Variants of a minibinder against a bacterial PilZ domain-containing protein

The target was a bacterial PilZ domain-containing protein, or possibly one domain of it: MSTHVKPQTARPGVLSLNVSSRSALYAAYMPFLSHAGLFVPTSKHYTLGDEVFMLVQLMDDPTRHPVAGRVAWITPPGAQGGKTQGVGVQFADDDAGKVLRGRIEQILGSHLGSSRPRHTV

The starting binder was: SRRRERAFIRRFRRRLRFLRAARRAGAFEPEPGAGKAVDGDSLIPYSFEETLRIFRESYLRLYRRLFQ

In silico complex, binder last:
Amino acid sequence: MSTHVKPQTARPGVLSLNVSSRSALYAAYMPFLSHAGLFVPTSKHYTLGDEVFMLVQLMDDPTRHPVAGRVAWITPPGAQGGKTQGVGVQFADDDAGKVLRGRIEQILGSHLGSSRPRHTV
Amino acid sequence: SRRRERAFIRRFRRRLRFLRAARRAGAFEPEPGAGKAVDGDSLIPYSFEETLRIFRESYLRLYRRLFQ
Repeated sequence: MSTHVKPQTARPGVLSLNVSSRSALYAAYMPFLSHAGLFVPTSKHYTLGDEVFMLVQLMDDPTRHPVAGRVAWITPPGAQGGKTQGVGVQFADDDAGKVLRGRIEQILGSHLGSSRPRHTV
Repeated sequence: SRRRERAFIRRFRRRLRFLRAARRAGAFEPEPGAGKAVDGDSLIPYSFEETLRIFRESYLRLYRRLFQ
């Protein structure tokens, strides 16, 4: 009887991200993902496709945005260019994700078209 | 529409199940051996109960905007 191998990535991810400035939000925001997303600095191990739940707070707004997503990007420790270790989380295609995306884009305004480096690109 | 409303409710229930599974897997407990937060680390600042409250209040608010 073959041994069933337990998945190494079964633990659900719950993340909290507090973005304290427009510059930090620009650096974290990933508009190029299918439903947009956010980069979360973290030293925790993730695998592409991992499901995560996030609480996101933006700057002075006291609202905590609960959103679901999946890991779509991984920056390992010691990455070239001095890039911060962490993961990019693509928002789920749902109303909560759309609300957060809309709020982020409202805050960023014209900075959305900037060529300034982000955490990921 | 009633179809969109039902889909919204199904997603809400799925997220509740995800959070309960995360609690069972220890997502709301301190990491074994962790002595301090890593810069930018996603330490969970809220208990499961507080996270659930925030989640339910947020989804109720969104439900009202979309369907009432």

Every structure and effect described here was predicted by computation, not measured.

1. For serine in place of the binder's Tyr59, the model expected binding to rise. The tyrosine, on the second helix, had rested against target Ala96, whereas the serine made no lasting contact, and binder Ile44 also came away from target Val14. Lost contacts did not explain a gain, but the tyrosine was evidently dispensable. This variant became the working design.

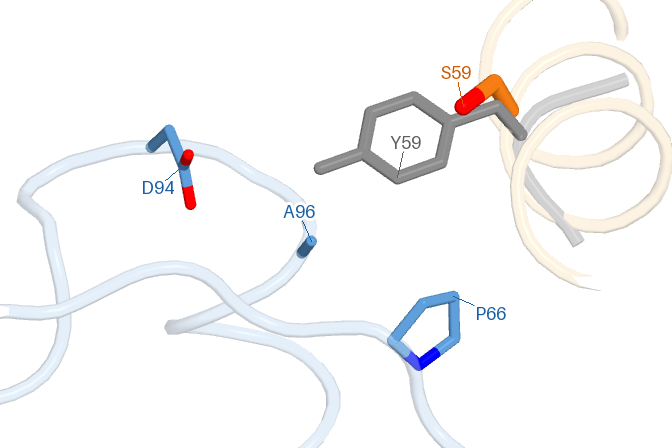
Serine in place of binder Tyr59, with the old side chain in gray, the new one in orange, and target Pro66, Asp94 and Ala96 in blue. The close-ups each come from a single predicted structure, whose polar contacts are dashed; a bond that most other predictions lack is treated as absent in the text.

2. Given leucine in place of binder Phe28, predicted binding dropped sharply. Both side chains reached from the binder's loop to target Val14, but with leucine the binder shifted on the target, and its Tyr46 picked up target Ser16. A flat aromatic ring may have seated this loop in a way that a smaller, branched side chain could not, although both are hydrophobic. Phe28 stayed.

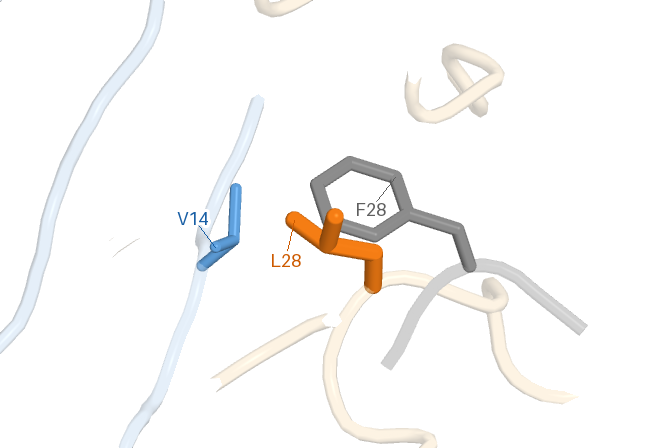
Leucine in place of binder Phe28, beside target Val14.

3. Following two mutations in the binder's second helix, aspartate in place of Ile54 and tyrosine in place of Phe55, modelled binding was greatly reduced. Ile54 had lain against target Leu55 and Arg64; the aspartate formed a salt bridge with the arginine but lost the leucine. The tyrosine kept the old ring's contacts with target Phe53 and Pro66. The binder also moved, and target Arg64 lost its packing with binder Tyr46 and its salt bridge with binder Glu50. Putting a charge on a hydrophobic patch was a plausible cause, but neither mutation was tested alone. Both were dropped.

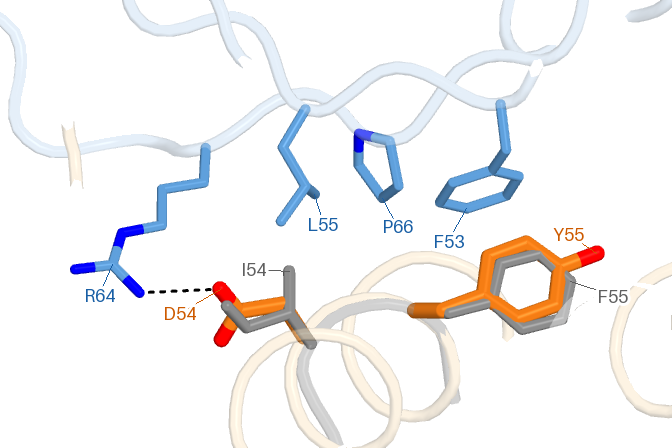
Aspartate in place of binder Ile54 and tyrosine in place of binder Phe55, with target Phe53, Leu55, Arg64 and Pro66.

4. On the variant with aspartate in place of binder Phe18, the computed verdict was detrimental. From the first helix, the ring had covered target Pro12, Gly13, Glu51, Val52 and Phe53. Aspartate held on to Pro12 alone and brought its negative charge close to that of Glu51. It probably suffered from giving up the packing and getting only repulsion in return. The working design kept Phe18.

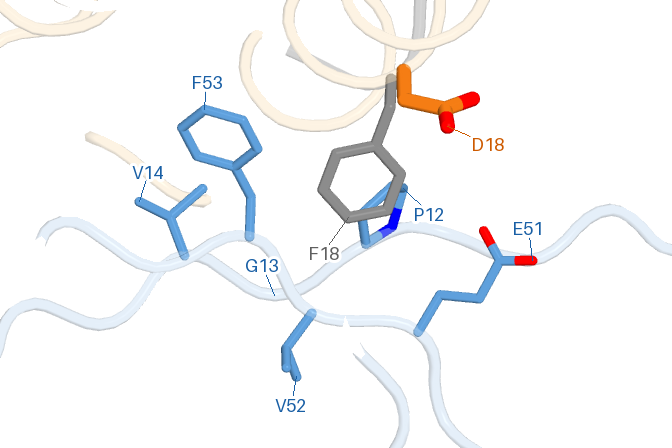
Aspartate in place of binder Phe18, with target Pro12, Gly13, Val14, Glu51, Val52 and Phe53.

5. With asparagine in place of binder Arg15 and valine in place of binder Ser42, the predicted effect on binding was favorable. On the first helix, position 15 traded packing on target Ala68 and a salt bridge with target Asp94 for contact with target Phe53. In the binder's short strand, Ser42 had had no stable partner, while Val42 made a backbone-to-backbone hydrogen bond with target Asn18, and binder Gly40 paired likewise with target Ser20. Valine branches at its beta carbon and favors an extended backbone, so it may have helped the strands pair, though the credit could not be divided between the mutations. Both entered the working design.

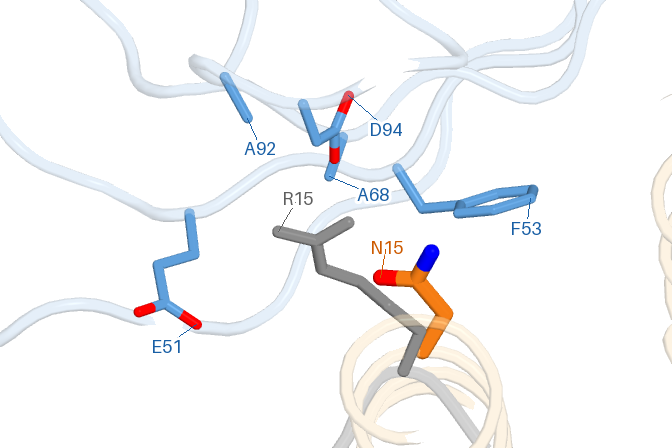
Asparagine in place of binder Arg15, with target Glu51, Phe53, Ala68, Ala92 and Asp94.

6. Putting arginine in place of binder Ala7 was expected to make binding no different. Neither residue at this first-helix position stayed in contact with the target, so the added charge apparently had nothing to pair with. The mutation was not kept.

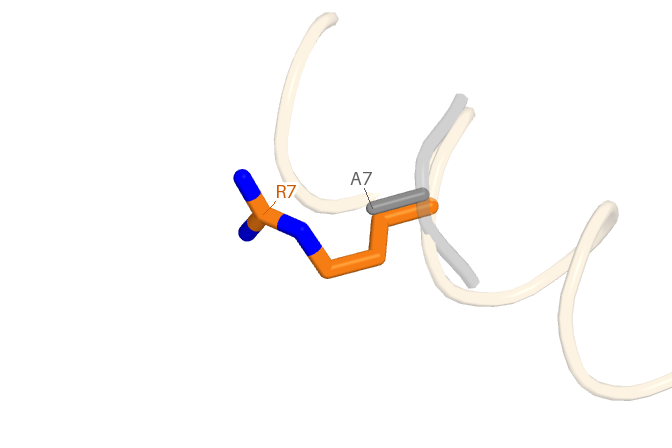
Arginine in place of binder Ala7, with no target residue near enough to be drawn.

7. For isoleucine in place of binder Asp41, the model expected binding to rise. The aspartate, in the binder's strand, had sat against target Val19 and Pro41, both nonpolar. Isoleucine kept those neighbors and also reached target Leu17. Burying a carboxylate is costly because it must shed water, so a hydrocarbon side chain likely suited this patch better, and isoleucine's preference for strands may have helped too. Ile41 was carried forward.

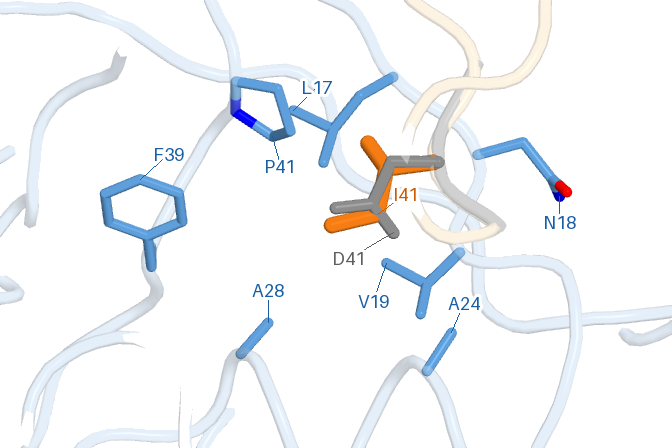
Isoleucine in place of binder Asp41, among target residues including Leu17, Val19, Phe39 and Pro41.

8. Given leucine in place of binder Arg65, predicted binding stayed level. Near the end of the second helix, the arginine had only grazed target Val99, and the leucine did no more. Matching a hydrophobic side chain to a hydrophobic neighbor seemed to offer little when the two hardly met. Arg65 remained.

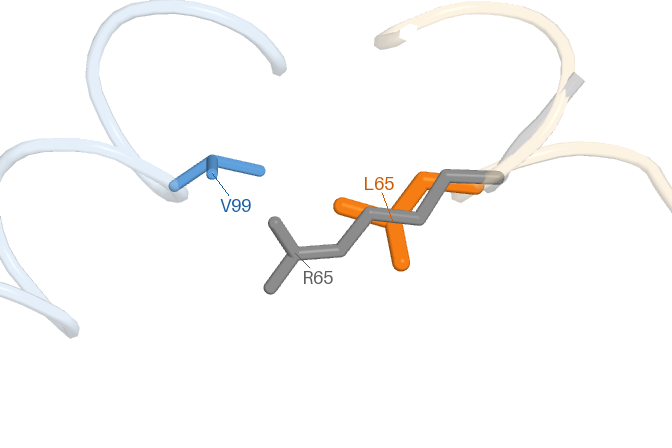
Leucine in place of binder Arg65, near target Val99.

9. Following the introduction of tyrosine in place of binder Phe18, modelled binding was essentially unaltered. The ring still lay on target Pro12, Glu51, Val52 and Phe53, and the tyrosine added hydrogen bonds to the backbone of target Gly13 and Glu51. Such bonds replace ones the same groups would make with water, which may be why they brought no clear gain. The working design was unchanged.

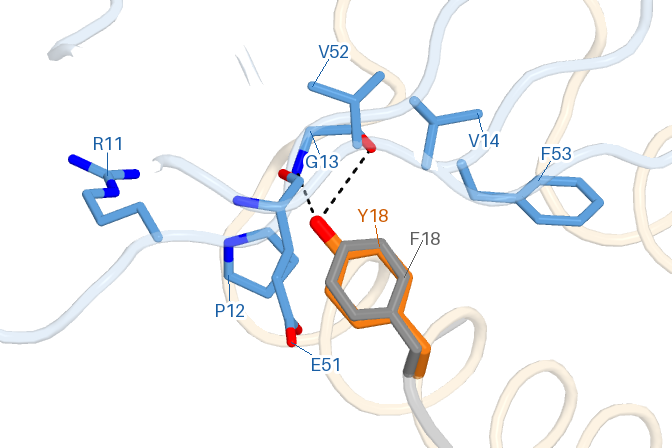
Tyrosine in place of binder Phe18, with target residues including Pro12, Gly13, Glu51, Val52 and Phe53.

10. On lysine in place of binder Arg53, the computed verdict was inconsequential. This second-helix arginine had stood near the like charge of target Arg64, while the lysine had no persistent target contact. Any repulsion was probably mild, as it often is between flexible side chains that water can screen. The lysine was not adopted.

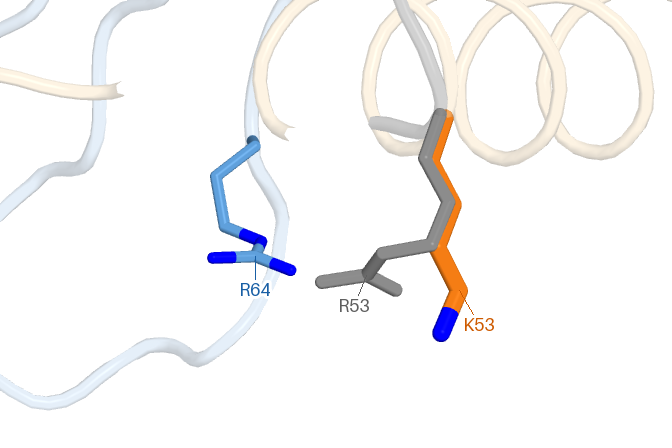
Lysine in place of binder Arg53, with target Arg64.

11. For serine in place of the binder's Arg11, the predicted effect on binding was negligible. The arginine had extended from the first helix to lie on target Ala68 and form a salt bridge with target Asp94; the serine merely brushed Asp94. The salt bridge looked useful in the structure but apparently contributed little overall. Arg11 stayed in the working design.

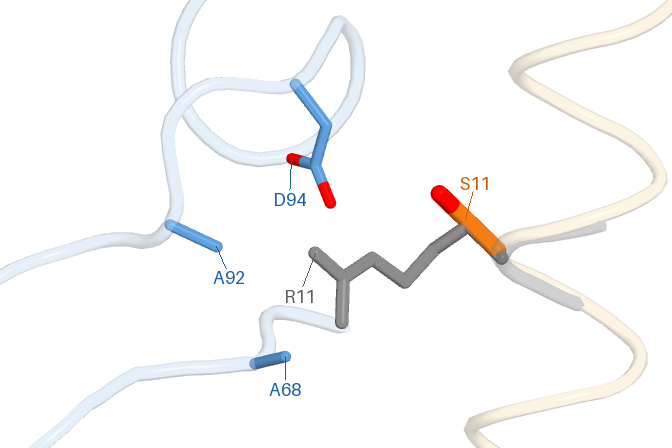
Serine in place of binder Arg11, with target Ala68, Ala92 and Asp94.

12. Giving the binder arginine in place of Phe18 and isoleucine in place of Val42 was expected to make binding no different. Arginine lost most of the ring's packing and came near the like charge of target Arg70, but it lay against target Glu51 and formed a salt bridge with it. Ile42, beta-branched like valine, preserved the backbone bond to target Asn18. Attraction to Glu51 may have repaid the lost packing where aspartate could not, although compensation from Ile42 could not be excluded. Neither mutation was kept.

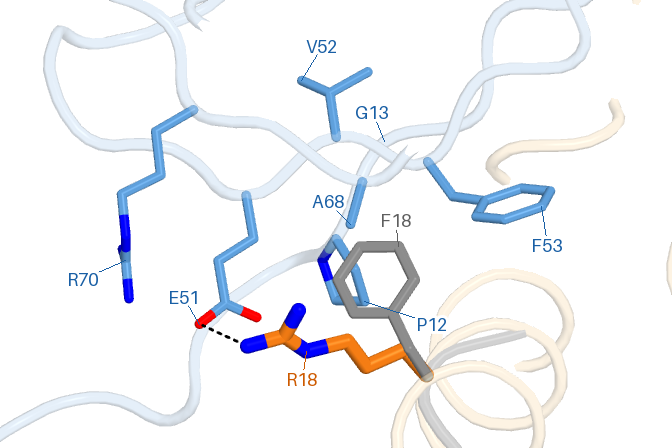
Arginine in place of binder Phe18, with target residues including Pro12, Glu51, Phe53 and Arg70.

13. For valine in place of binder Ile54, the model expected binding to hold. Though a carbon smaller, valine still met target Leu55 and Arg64, which suggested that a modest hydrophobic side chain was enough here. Other contacts rearranged, with binder Ala27 gaining target Gly13 and Val14 and binder Arg11 losing its salt bridge to target Asp94. The working design retained Ile54.

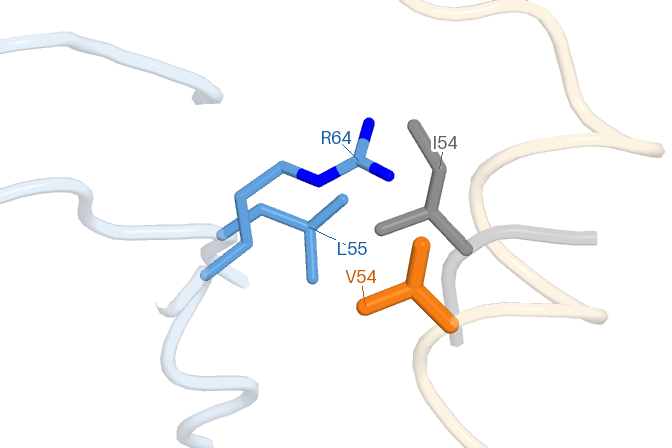
Valine in place of binder Ile54, with target Leu55 and Arg64.

14. Given serine in place of both Arg11 and Ile44 of the binder, predicted binding stayed level. Ser11 again only skimmed target Asp94. Just past the binder's strand, Ser44 lost the isoleucine's contact with target Leu17 but kept both the packing and the backbone hydrogen bond with target Ser16. Binder Tyr46 also slipped off target Leu55. The backbone at position 44 seemed to matter more than the side chain. Both mutations were set aside.

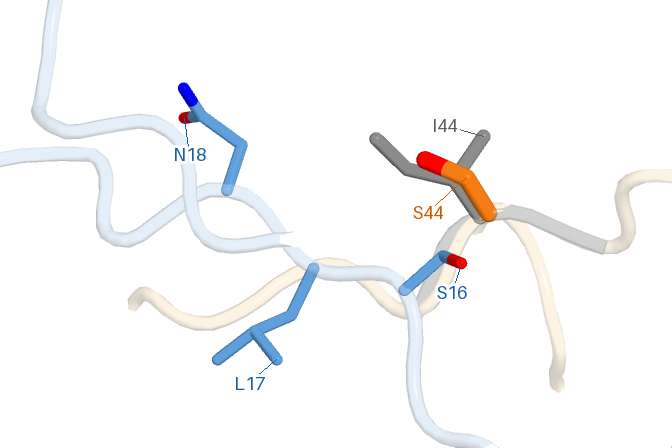
Serine in place of binder Ile44, with target Ser16, Leu17 and Asn18.

15. Following the introduction of tyrosine in place of binder Phe28 and tryptophan in place of binder Ser58, modelled binding was about the same. Tyr28 stayed on target Val14, consistent with a preference for an aromatic ring there. On the second helix, Ser58 had touched only target Pro66, while tryptophan also reached target Ala96 and Val99. However, binder Leu62 lost its own contact with Ala96, among other rearrangements, so gains and losses may have cancelled. The mutations were not tested separately, and neither was carried forward.

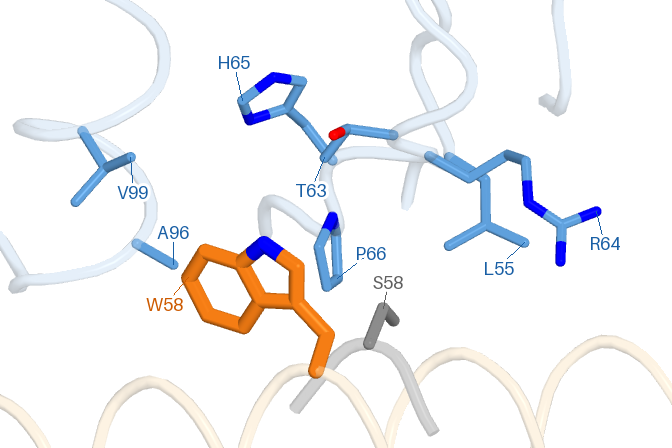
Tryptophan in place of binder Ser58, with target residues including Arg64, Pro66, Ala96 and Val99.

16. On leucine in place of binder Ile54, the computed verdict was inconsequential. Leucine occupied the same spot against target Leu55 and Arg64, while binder Ser58 gained contact with that arginine and binder Tyr46 lost target Leu55. Together with the valine result, this suggested that the exact branching of a nonpolar side chain mattered little here. Ile54 was left in place.

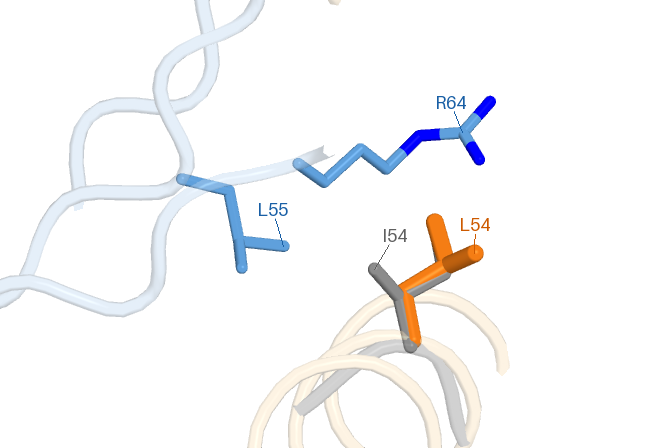
Leucine in place of binder Ile54, with target Leu55 and Arg64.

17. For lysine in place of binder Arg14, the predicted effect on binding was essentially null. This first-helix arginine had formed a salt bridge with target Glu51 while sitting close to target Arg70. Lysine scarcely reached Glu51 and was no longer close to Arg70, so an attraction and a repulsion may have disappeared together. Arg14 was kept.

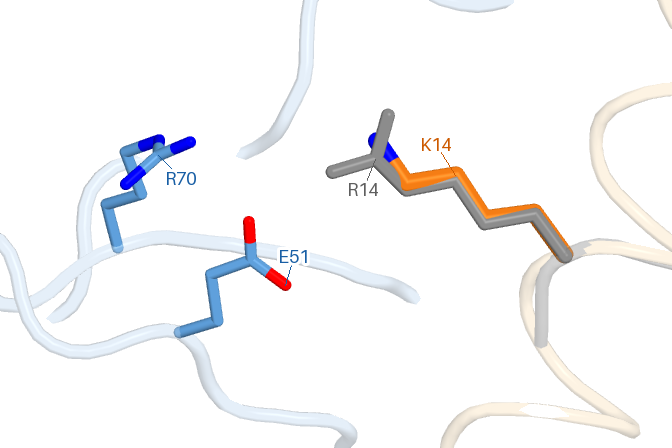
Lysine in place of binder Arg14, with target Glu51 and Arg70.

The best design overall was the working design from variant 7, which the predictions ranked far above the start. It carried asparagine in place of Arg15, isoleucine in place of Asp41, valine in place of Ser42 and serine in place of Tyr59.

Its sequence was: SRRRERAFIRRFRRNLRFLRAARRAGAFEPEPGAGKAVDGIVLIPYSFEETLRIFRESSLRLYRRLFQ

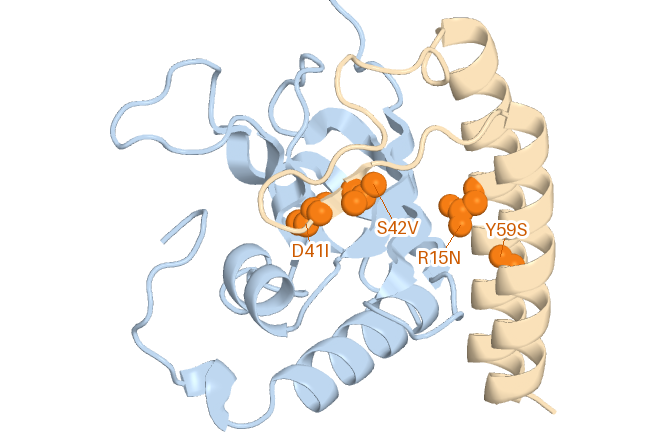
The whole final complex, with the target in pale blue, the binder in pale orange and the side chains that differ from the start as orange spheres.

Against this target, the predictions favored a binder strand paired backbone to backbone with target Ser16, Asn18 and Ser20. They preferred hydrophobic isoleucine to aspartate at binder position 41, facing target Leu17, Val19 and Pro41. A beta-branched residue appeared to suit binder position 42, although valine's gain was seen only together with Asn15.

Around that strand, the predictions favored an aromatic ring at binder position 28 against target Val14, and isoleucine, valine or leucine at binder position 54 against target Leu55 and Arg64. At binder position 18, phenylalanine or tyrosine covered target Pro12, Glu51 and Phe53, and arginine was tolerated in a double mutant. Serine was preferred to tyrosine at binder position 59, while the mutations tried at binder positions 7, 11, 14, 53 and 65 made little difference. The choices to avoid in the binder, as modelled, were aspartate at 18 beside target Glu51, leucine at 28, and the combination of aspartate at 54 with tyrosine at 55.